Client: The target is a DUF952 domain-containing protein, with this sequence: MSIILHIARRQDWEASVPYGYYEPDSLDTDGFIHCSTIGQTVDIANQFYANQQDLVLLCIDKYQTEAEVKYEVPACAGDEWAGSLFPRIYGPLNLSAVVLVVEFVPGEDGMFKLPAEIGWLIASLN

The starting nanobody is: QVQLQESGGGLVQAGSSLRLACAATGSFLSIFNVGWYRQAPGKQRGMVAIILNGGGTIYADSVKGRFTISRDNAKNTVYLQMNSLKPEDTATYYCHALITVPEGGRAVLRFYWGQGTQVTVSS

Computed backbone of the complex, before any changes:
Amino acid sequence: MSIILHIARRQDWEASVPYGYYEPDSLDTDGFIHCSTIGQTVDIANQFYANQQDLVLLCIDKYQTEAEVKYEVPACAGDEWAGSLFPRIYGPLNLSAVVLVVEFVPGEDGMFKLPAEIGWLIASLN
Amino acid sequence: QVQLQESGGGLVQAGSSLRLACAATGSFLSIFNVGWYRQAPGKQRGMVAIILNGGGTIYADSVKGRFTISRDNAKNTVYLQMNSLKPEDTATYYCHALITVPEGGRAVLRFYWGQGTQVTVSS
Repeated sequence: MSIILHIARRQDWEASVPYGYYEPDSLDTDGFIHCSTIGQTVDIANQFYANQQDLVLLCIDKYQTEAEVKYEVPACAGDEWAGSLFPRIYGPLNLSAVVLVVEFVPGEDGMFKLPAEIGWLIASLN
Repeated sequence: QVQLQESGGGLVQAGSSLRLACAATGSFLSIFNVGWYRQAPGKQRGMVAIILNGGGTIYADSVKGRFTISRDNAKNTVYLQMNSLKPEDTATYYCHALITVPEGGRAVLRFYWGQGTQVTVSS
């Protein structure tokens, strides 16, 4: 699967458009951009982003990124995520690698589910 | 201000072809996720085709092999070529795009819908 996902604040994505690169604070604090697989994203959103509004989901072709993508175990995750490999982008994200951007809003119960657009994208790759 | 304007709809017989166009006009910084959606009376709006950033395409199963989405970036226009039309293709067709516009000295992300163009396919 060439697609990895990133949960971004709308304003951070908006700020990246004039420059052509997305550079979130995690590049400074952690050294990479936190991504997830399609199978991981909803659980990550519900655990760490519950009830948050103004999010977008960046759908990234990892083979078009200029920066290196590595799959690594999160250092500060609890037992729930121990041993799970997460994609990480080690540098600024060129916007040309972003193939689709969707609204990522919680339902009435404050919980996320996978947007329909992601299902369509997955189906088109098969 | 940005507008999406659809054109090319009409009344045709089954088996005919139509070409829809969606033109983006106005001041904008970028256009992402351009697609065509359709809505028949009494039904929910459904995806027909999306052209991705980078040129990949997504189609609903019901239109694969009959419809082709394409883009002319020089004209900021997206096309939907609809071949072998069937009565079940009858719907209002809407263009949808994710567009970044300048507002108040900032880039602002907005989702835009066109006003729609009617396609009617008679048997």

Consultant: Every complex we discuss is a computer model, and every binding outcome is a prediction drawn from those models rather than a measurement.

Client: Numbering sequentially along each chain, the first step is F32D in the nanobody's CDR1. What happens?

Consultant: Predicted affinity decreases sharply. F32 rests against the target's W13 and V101, an aromatic and an aliphatic side chain. With aspartate there, the model cannot place the nanobody reliably. A short, charged side chain probably covers that nonpolar patch poorly and is costly to pull out of water. The starting design remains the template, the best design so far, on which each new step builds.

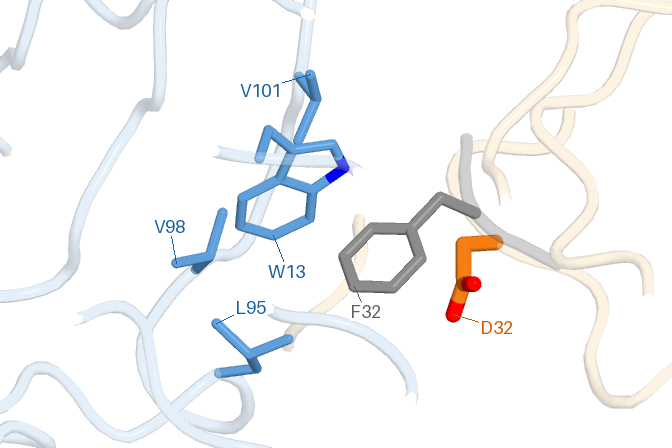
F32D laid onto the template's pose near target W13, L95, V98 and V101, with the old side chain gray, the new one orange and target residues blue. The close-ups each come from a single predicted structure, whose polar contacts are dashed; the text goes by what most predictions agree on, which may be fewer bonds.

Client: What about L52F, in CDR2?

Consultant: Computed binding goes down. L52 lies against the target's L100, and the phenylalanine variant has no dependable pose. Both residues are hydrophobic, so the difficulty may be shape: a broad, rigid ring need not fit where a branched leucine does. L52 stays.

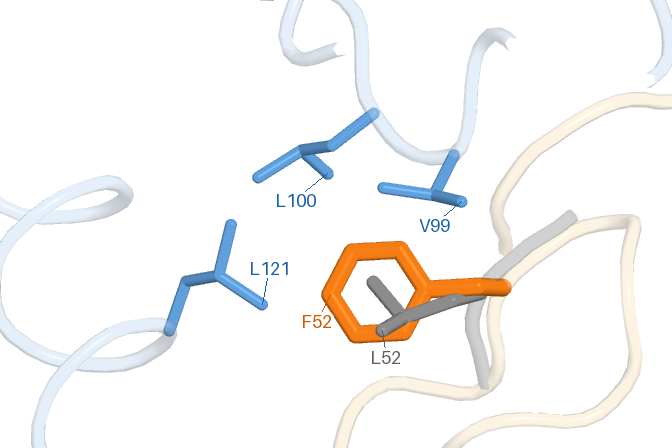
L52F laid onto the template's pose, with target V99, L100 and L121.

Client: And A107P, in CDR3?

Consultant: Predicted affinity increases. Alanine touches the target's P18, and proline keeps that contact while also reaching E14 in the same helical stretch. Its ring offers more surface and restricts the backbone, which may help hold the loop against the helix. This variant becomes the template.

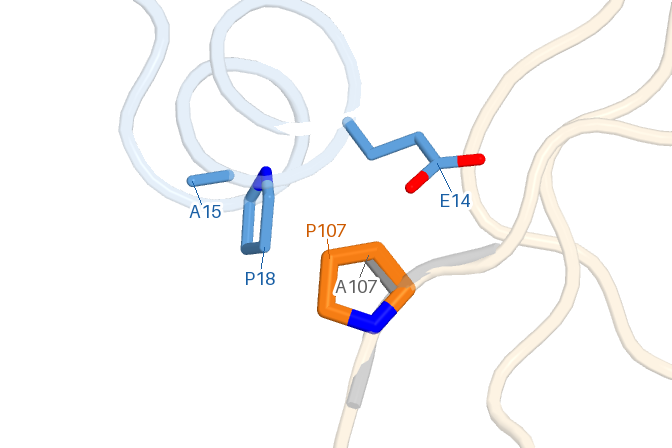
A107P beside target E14, A15 and P18.

Client: How does N33Y in CDR1 compare with that?

Consultant: It is inferior by the score. N33 sits against the target's L100 and hydrogen bonds to the backbone of V101. Tyrosine preserves both interactions and adds packing against V101, but the whole nanobody shifts. Its framework residues Y37 and M47 pick up the target's E117, while Y37 and I50 lose the target's W120 and F32 loses V101. I infer that the local gain does not pay for the hydrophobic contacts lost elsewhere. The template keeps N33.

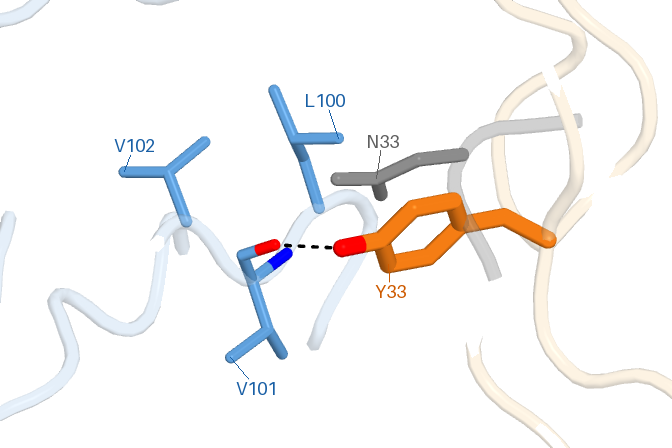
N33Y with target L100, V101 and V102.

Client: What does L98R in CDR3 do?

Consultant: Predicted affinity is much lower. The nanobody's L98 makes a nonpolar contact with the target's V101. Arginine still lies against V101, hydrogen bonds to its backbone and forms a salt bridge with the target's E117. Those contacts look attractive and do not explain the drop. Fitting a long, charged side chain into this spot may cost more than the new bonds return. The substitution is dropped.

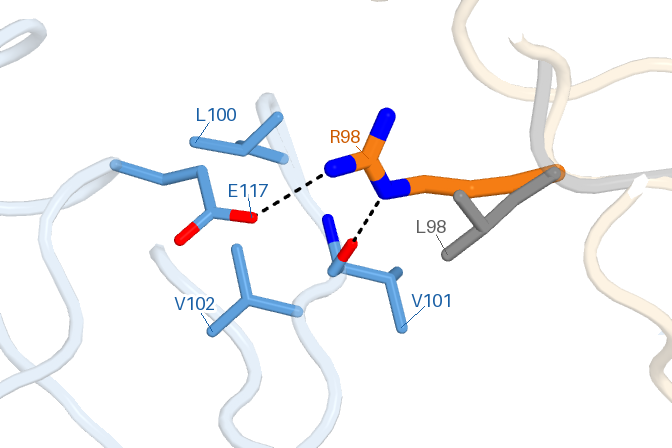
L98R with target L100, V101, V102 and E117.

Client: Next is N53M, in CDR2.

Consultant: Computed binding goes down steeply, and the modeled placement becomes uncertain. N53 hydrogen bonds to the backbone of the target's V98, rests against V99 and pairs its own backbone with that of V99. Methionine could in principle keep the backbone pairing, but it has no amide to offer the target's main chain. That loss is a likely cause, and N53 is retained.

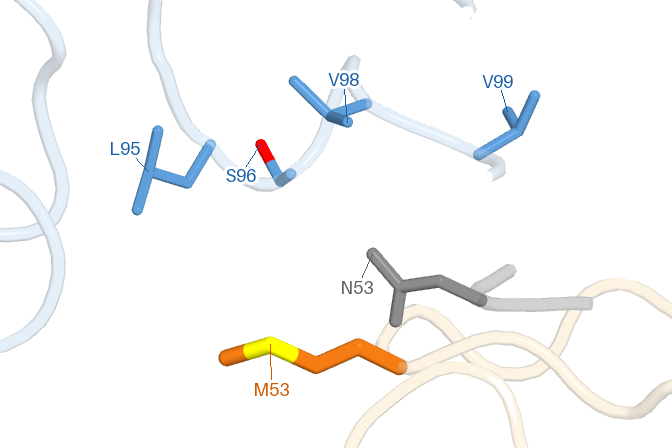
N53M near target L95, S96, V98 and V99.

Client: How does F111Y in CDR3 fare?

Consultant: It is superior by the score. Phenylalanine lies against E103 on the target's strand, and tyrosine does the same, while the nanobody's L52 gains a contact with the target's V99. A ring with a hydroxyl may suit this polar neighborhood better, although no new hydrogen bond appears at this step, so the reason is unsettled. Y111 joins P107 in the template.

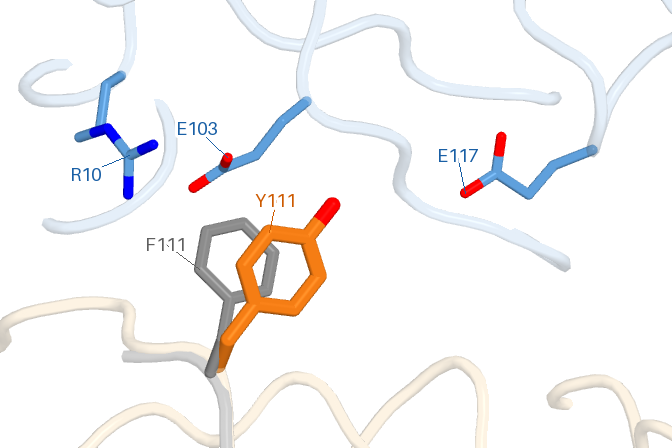
F111Y with target R10, E103 and E117.

Client: What if I50Y and L52V go into CDR2 together?

Consultant: Predicted affinity decreases by a wide margin. In the template, I50 contacts the target's W120, and L52 covers its V99 and L100. The variant yields no trustworthy pose. Tyrosine might crowd the tryptophan, and the shorter valine might fall short of the strand, but this step cannot separate the two effects. Neither substitution is kept.

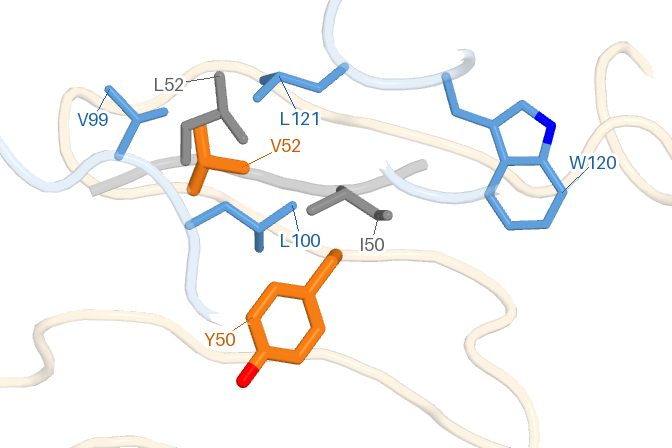
I50Y and L52V with target V99, L100, W120 and L121.

Client: And F32M in CDR1 combined with L98A in CDR3?

Consultant: Computed binding goes up. In the template, F32 touches the target's W13, V98 and V101. Methionine keeps them all and extends to L100, while the nanobody's A98 only grazes the V101 that leucine leaned on. Elsewhere, Y111 gains a hydrogen bond to the backbone of the target's E103, and L52 gives up the target's V99. A flexible hydrophobic side chain and a smaller partner may let the nanobody settle more comfortably on the strand, though this step credits neither alone. Both enter the template.

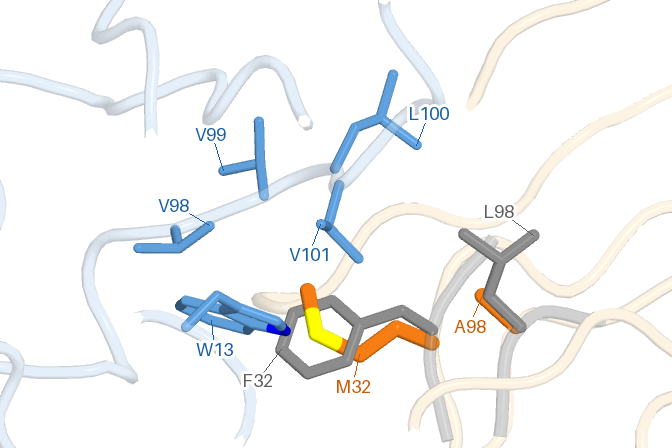
F32M and L98A with target W13, V98, V99, L100 and V101.

Client: What happens with N33Q in CDR1?

Consultant: Predicted affinity is far lower. N33 now nestles against both L100 and V101 of the target and still bonds to the V101 backbone. Glutamine carries the same amide one carbon farther out, yet the model finds no convincing arrangement for it. Since tyrosine also loses ground here, the position seems to favor the short reach of asparagine, which stays.

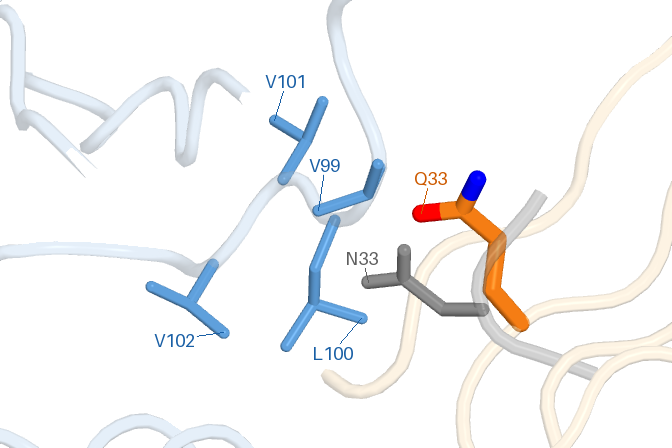
N33Q near target V99, L100, V101 and V102.

Client: What about A98L, which returns leucine to that CDR3 position?

Consultant: Computed binding goes down heavily. Alanine has only a faint contact with the target's V101, but restoring leucine leaves the pose in doubt. This isolates one half of the earlier pair: with M32 present, the predictions strongly prefer alanine. Leucine is tolerated alongside F32, so the preference may depend on how the nanobody's positions 32 and 98 share the space around V101. The template keeps A98.

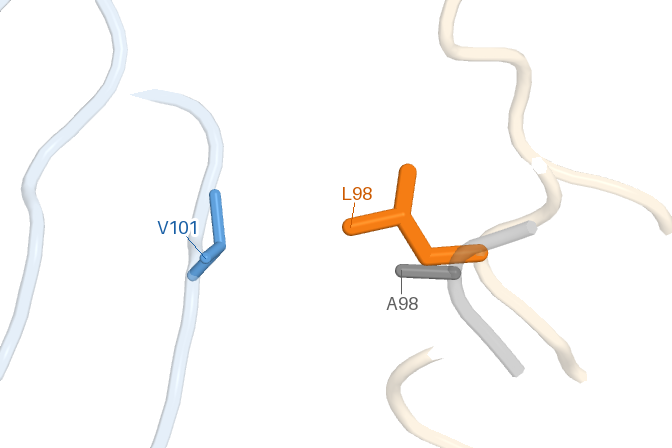
A98L beside target V101.

Client: And I50R, in CDR2?

Consultant: The variant is far inferior by the score and has no reliable placement. I50 presses on the target's W120, as do the nanobody's Y37, M47 and I58. Arginine can stack on tryptophan in some settings, but here it probably pushes length and charge into a hydrophobic cluster that suits a compact side chain. That would also fit the result for the pair containing I50Y. I50 stays.

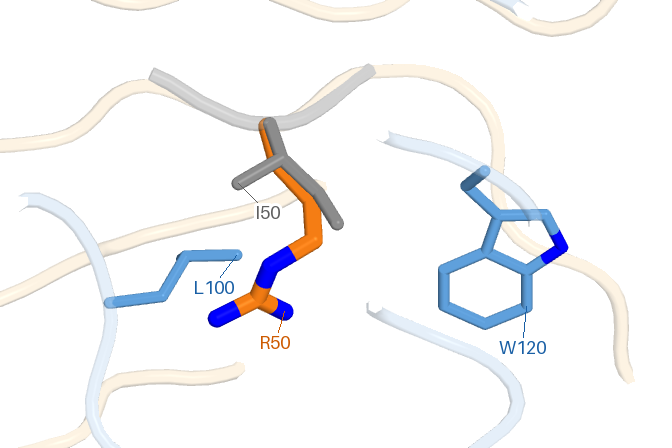
I50R laid onto the template's pose, with target L100 and W120.

Client: How does S30F in CDR1 turn out?

Consultant: Predicted affinity decreases greatly. S30 just brushes the target's V17, and with phenylalanine the model no longer settles on a pose. So light a contact does not account for the loss. The large ring may lack room or may alter the shape of CDR1. The template is unchanged.

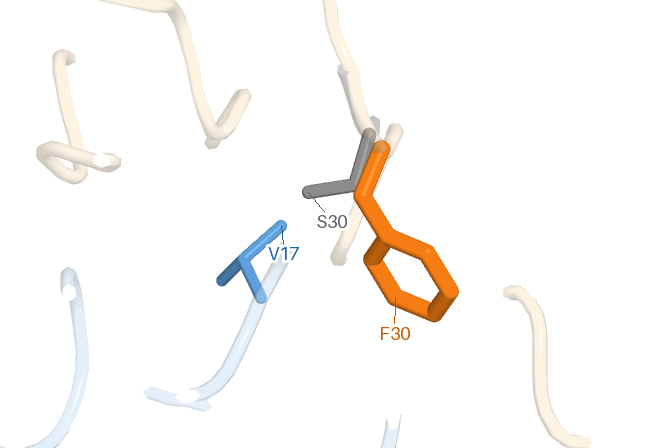
S30F laid onto the template's pose, next to target V17.

Client: What comes of T57L in CDR2 with R106Y in CDR3?

Consultant: Predicted affinity is much lower, and the variant's position on the target is unclear. T57 makes only glancing contact with the target's S124, whereas R106 forms a salt bridge with its E14. Tyrosine cannot supply that positive charge, which is a plausible cause, but leucine at 57 could also contribute. Both are set aside.

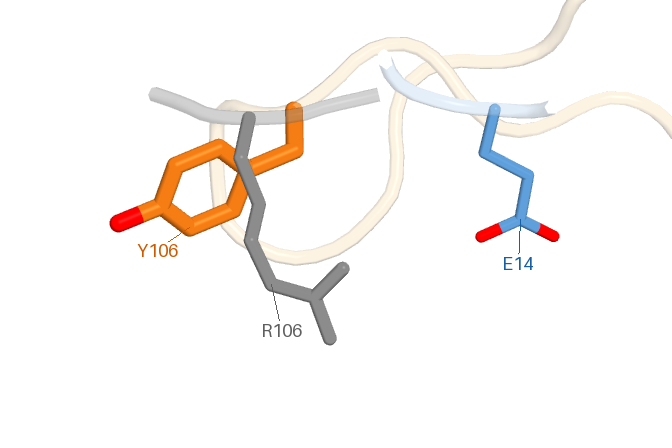
R106Y beside target E14.

Client: And N53D in CDR2 with Y111G in CDR3?

Consultant: Computed binding goes down markedly, with no credible pose. In this template, N53 hydrogen bonds to the backbones of the target's L95, V98 and V99, and Y111 rests on its E103 and bonds to that residue's backbone. Aspartate has the shape of asparagine, but its charged side chain cannot donate a hydrogen bond to a carbonyl. Glycine removes the ring entirely and loosens the loop. Either could be responsible, and neither is carried forward.

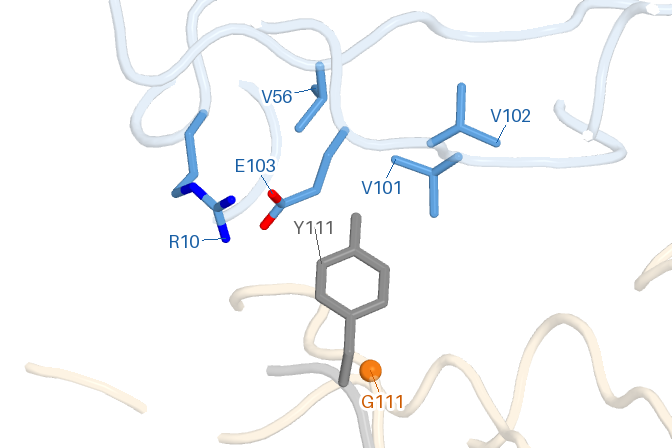
Y111G laid onto the template's pose, with target R10, V56, V101, V102 and E103.

Client: Which design is best overall?

Consultant: The template carrying F32M, L98A, A107P and F111Y. Its predicted affinity is far higher than that of the starting design, and its interface is modeled with confidence. Its sequence is: QVQLQESGGGLVQAGSSLRLACAATGSFLSIMNVGWYRQAPGKQRGMVAIILNGGGTIYADSVKGRFTISRDNAKNTVYLQMNSLKPEDTATYYCHAAITVPEGGRPVLRYYWGQGTQVTVSS

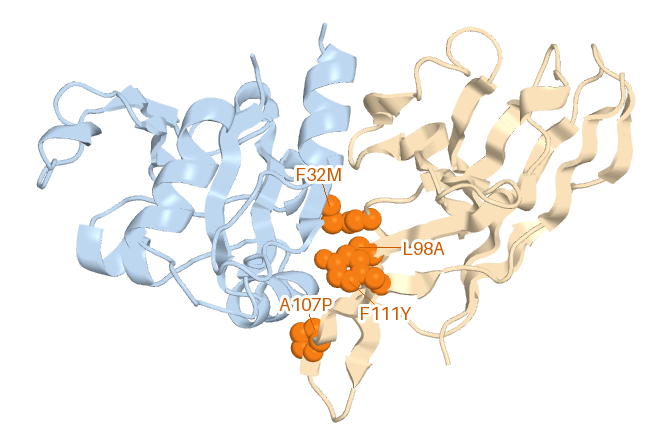
The whole final complex, with the target pale blue, the nanobody pale orange and the side chains that differ from the start as orange spheres.

Client: So what does this target want from a binder?

Consultant: The predictions favor a close fit along the target's stretch from V98 to E103, combining nonpolar packing with hydrogen bonds to its backbone. On the nanobody, that means asparagines at 33 and 53, leucine at 52, tyrosine at 111, and methionine at 32 paired with a small alanine at 98.

Helical patches on the target complete the interface. Its W120 is met by the nanobody's hydrophobic Y37, M47, I50 and I58. Its stretch from R10 to P18 takes a proline at nanobody position 107, contacts from T100 and L109, and a salt bridge from R106, whose separate worth is untested.

The predictions disfavor charge at nanobody positions 32, 50 and 98, large rings at 30, 33 and 52, and longer replacements for either asparagine. Extra contacts alone are a poor guide, since a variant can add them and still have lower predicted affinity.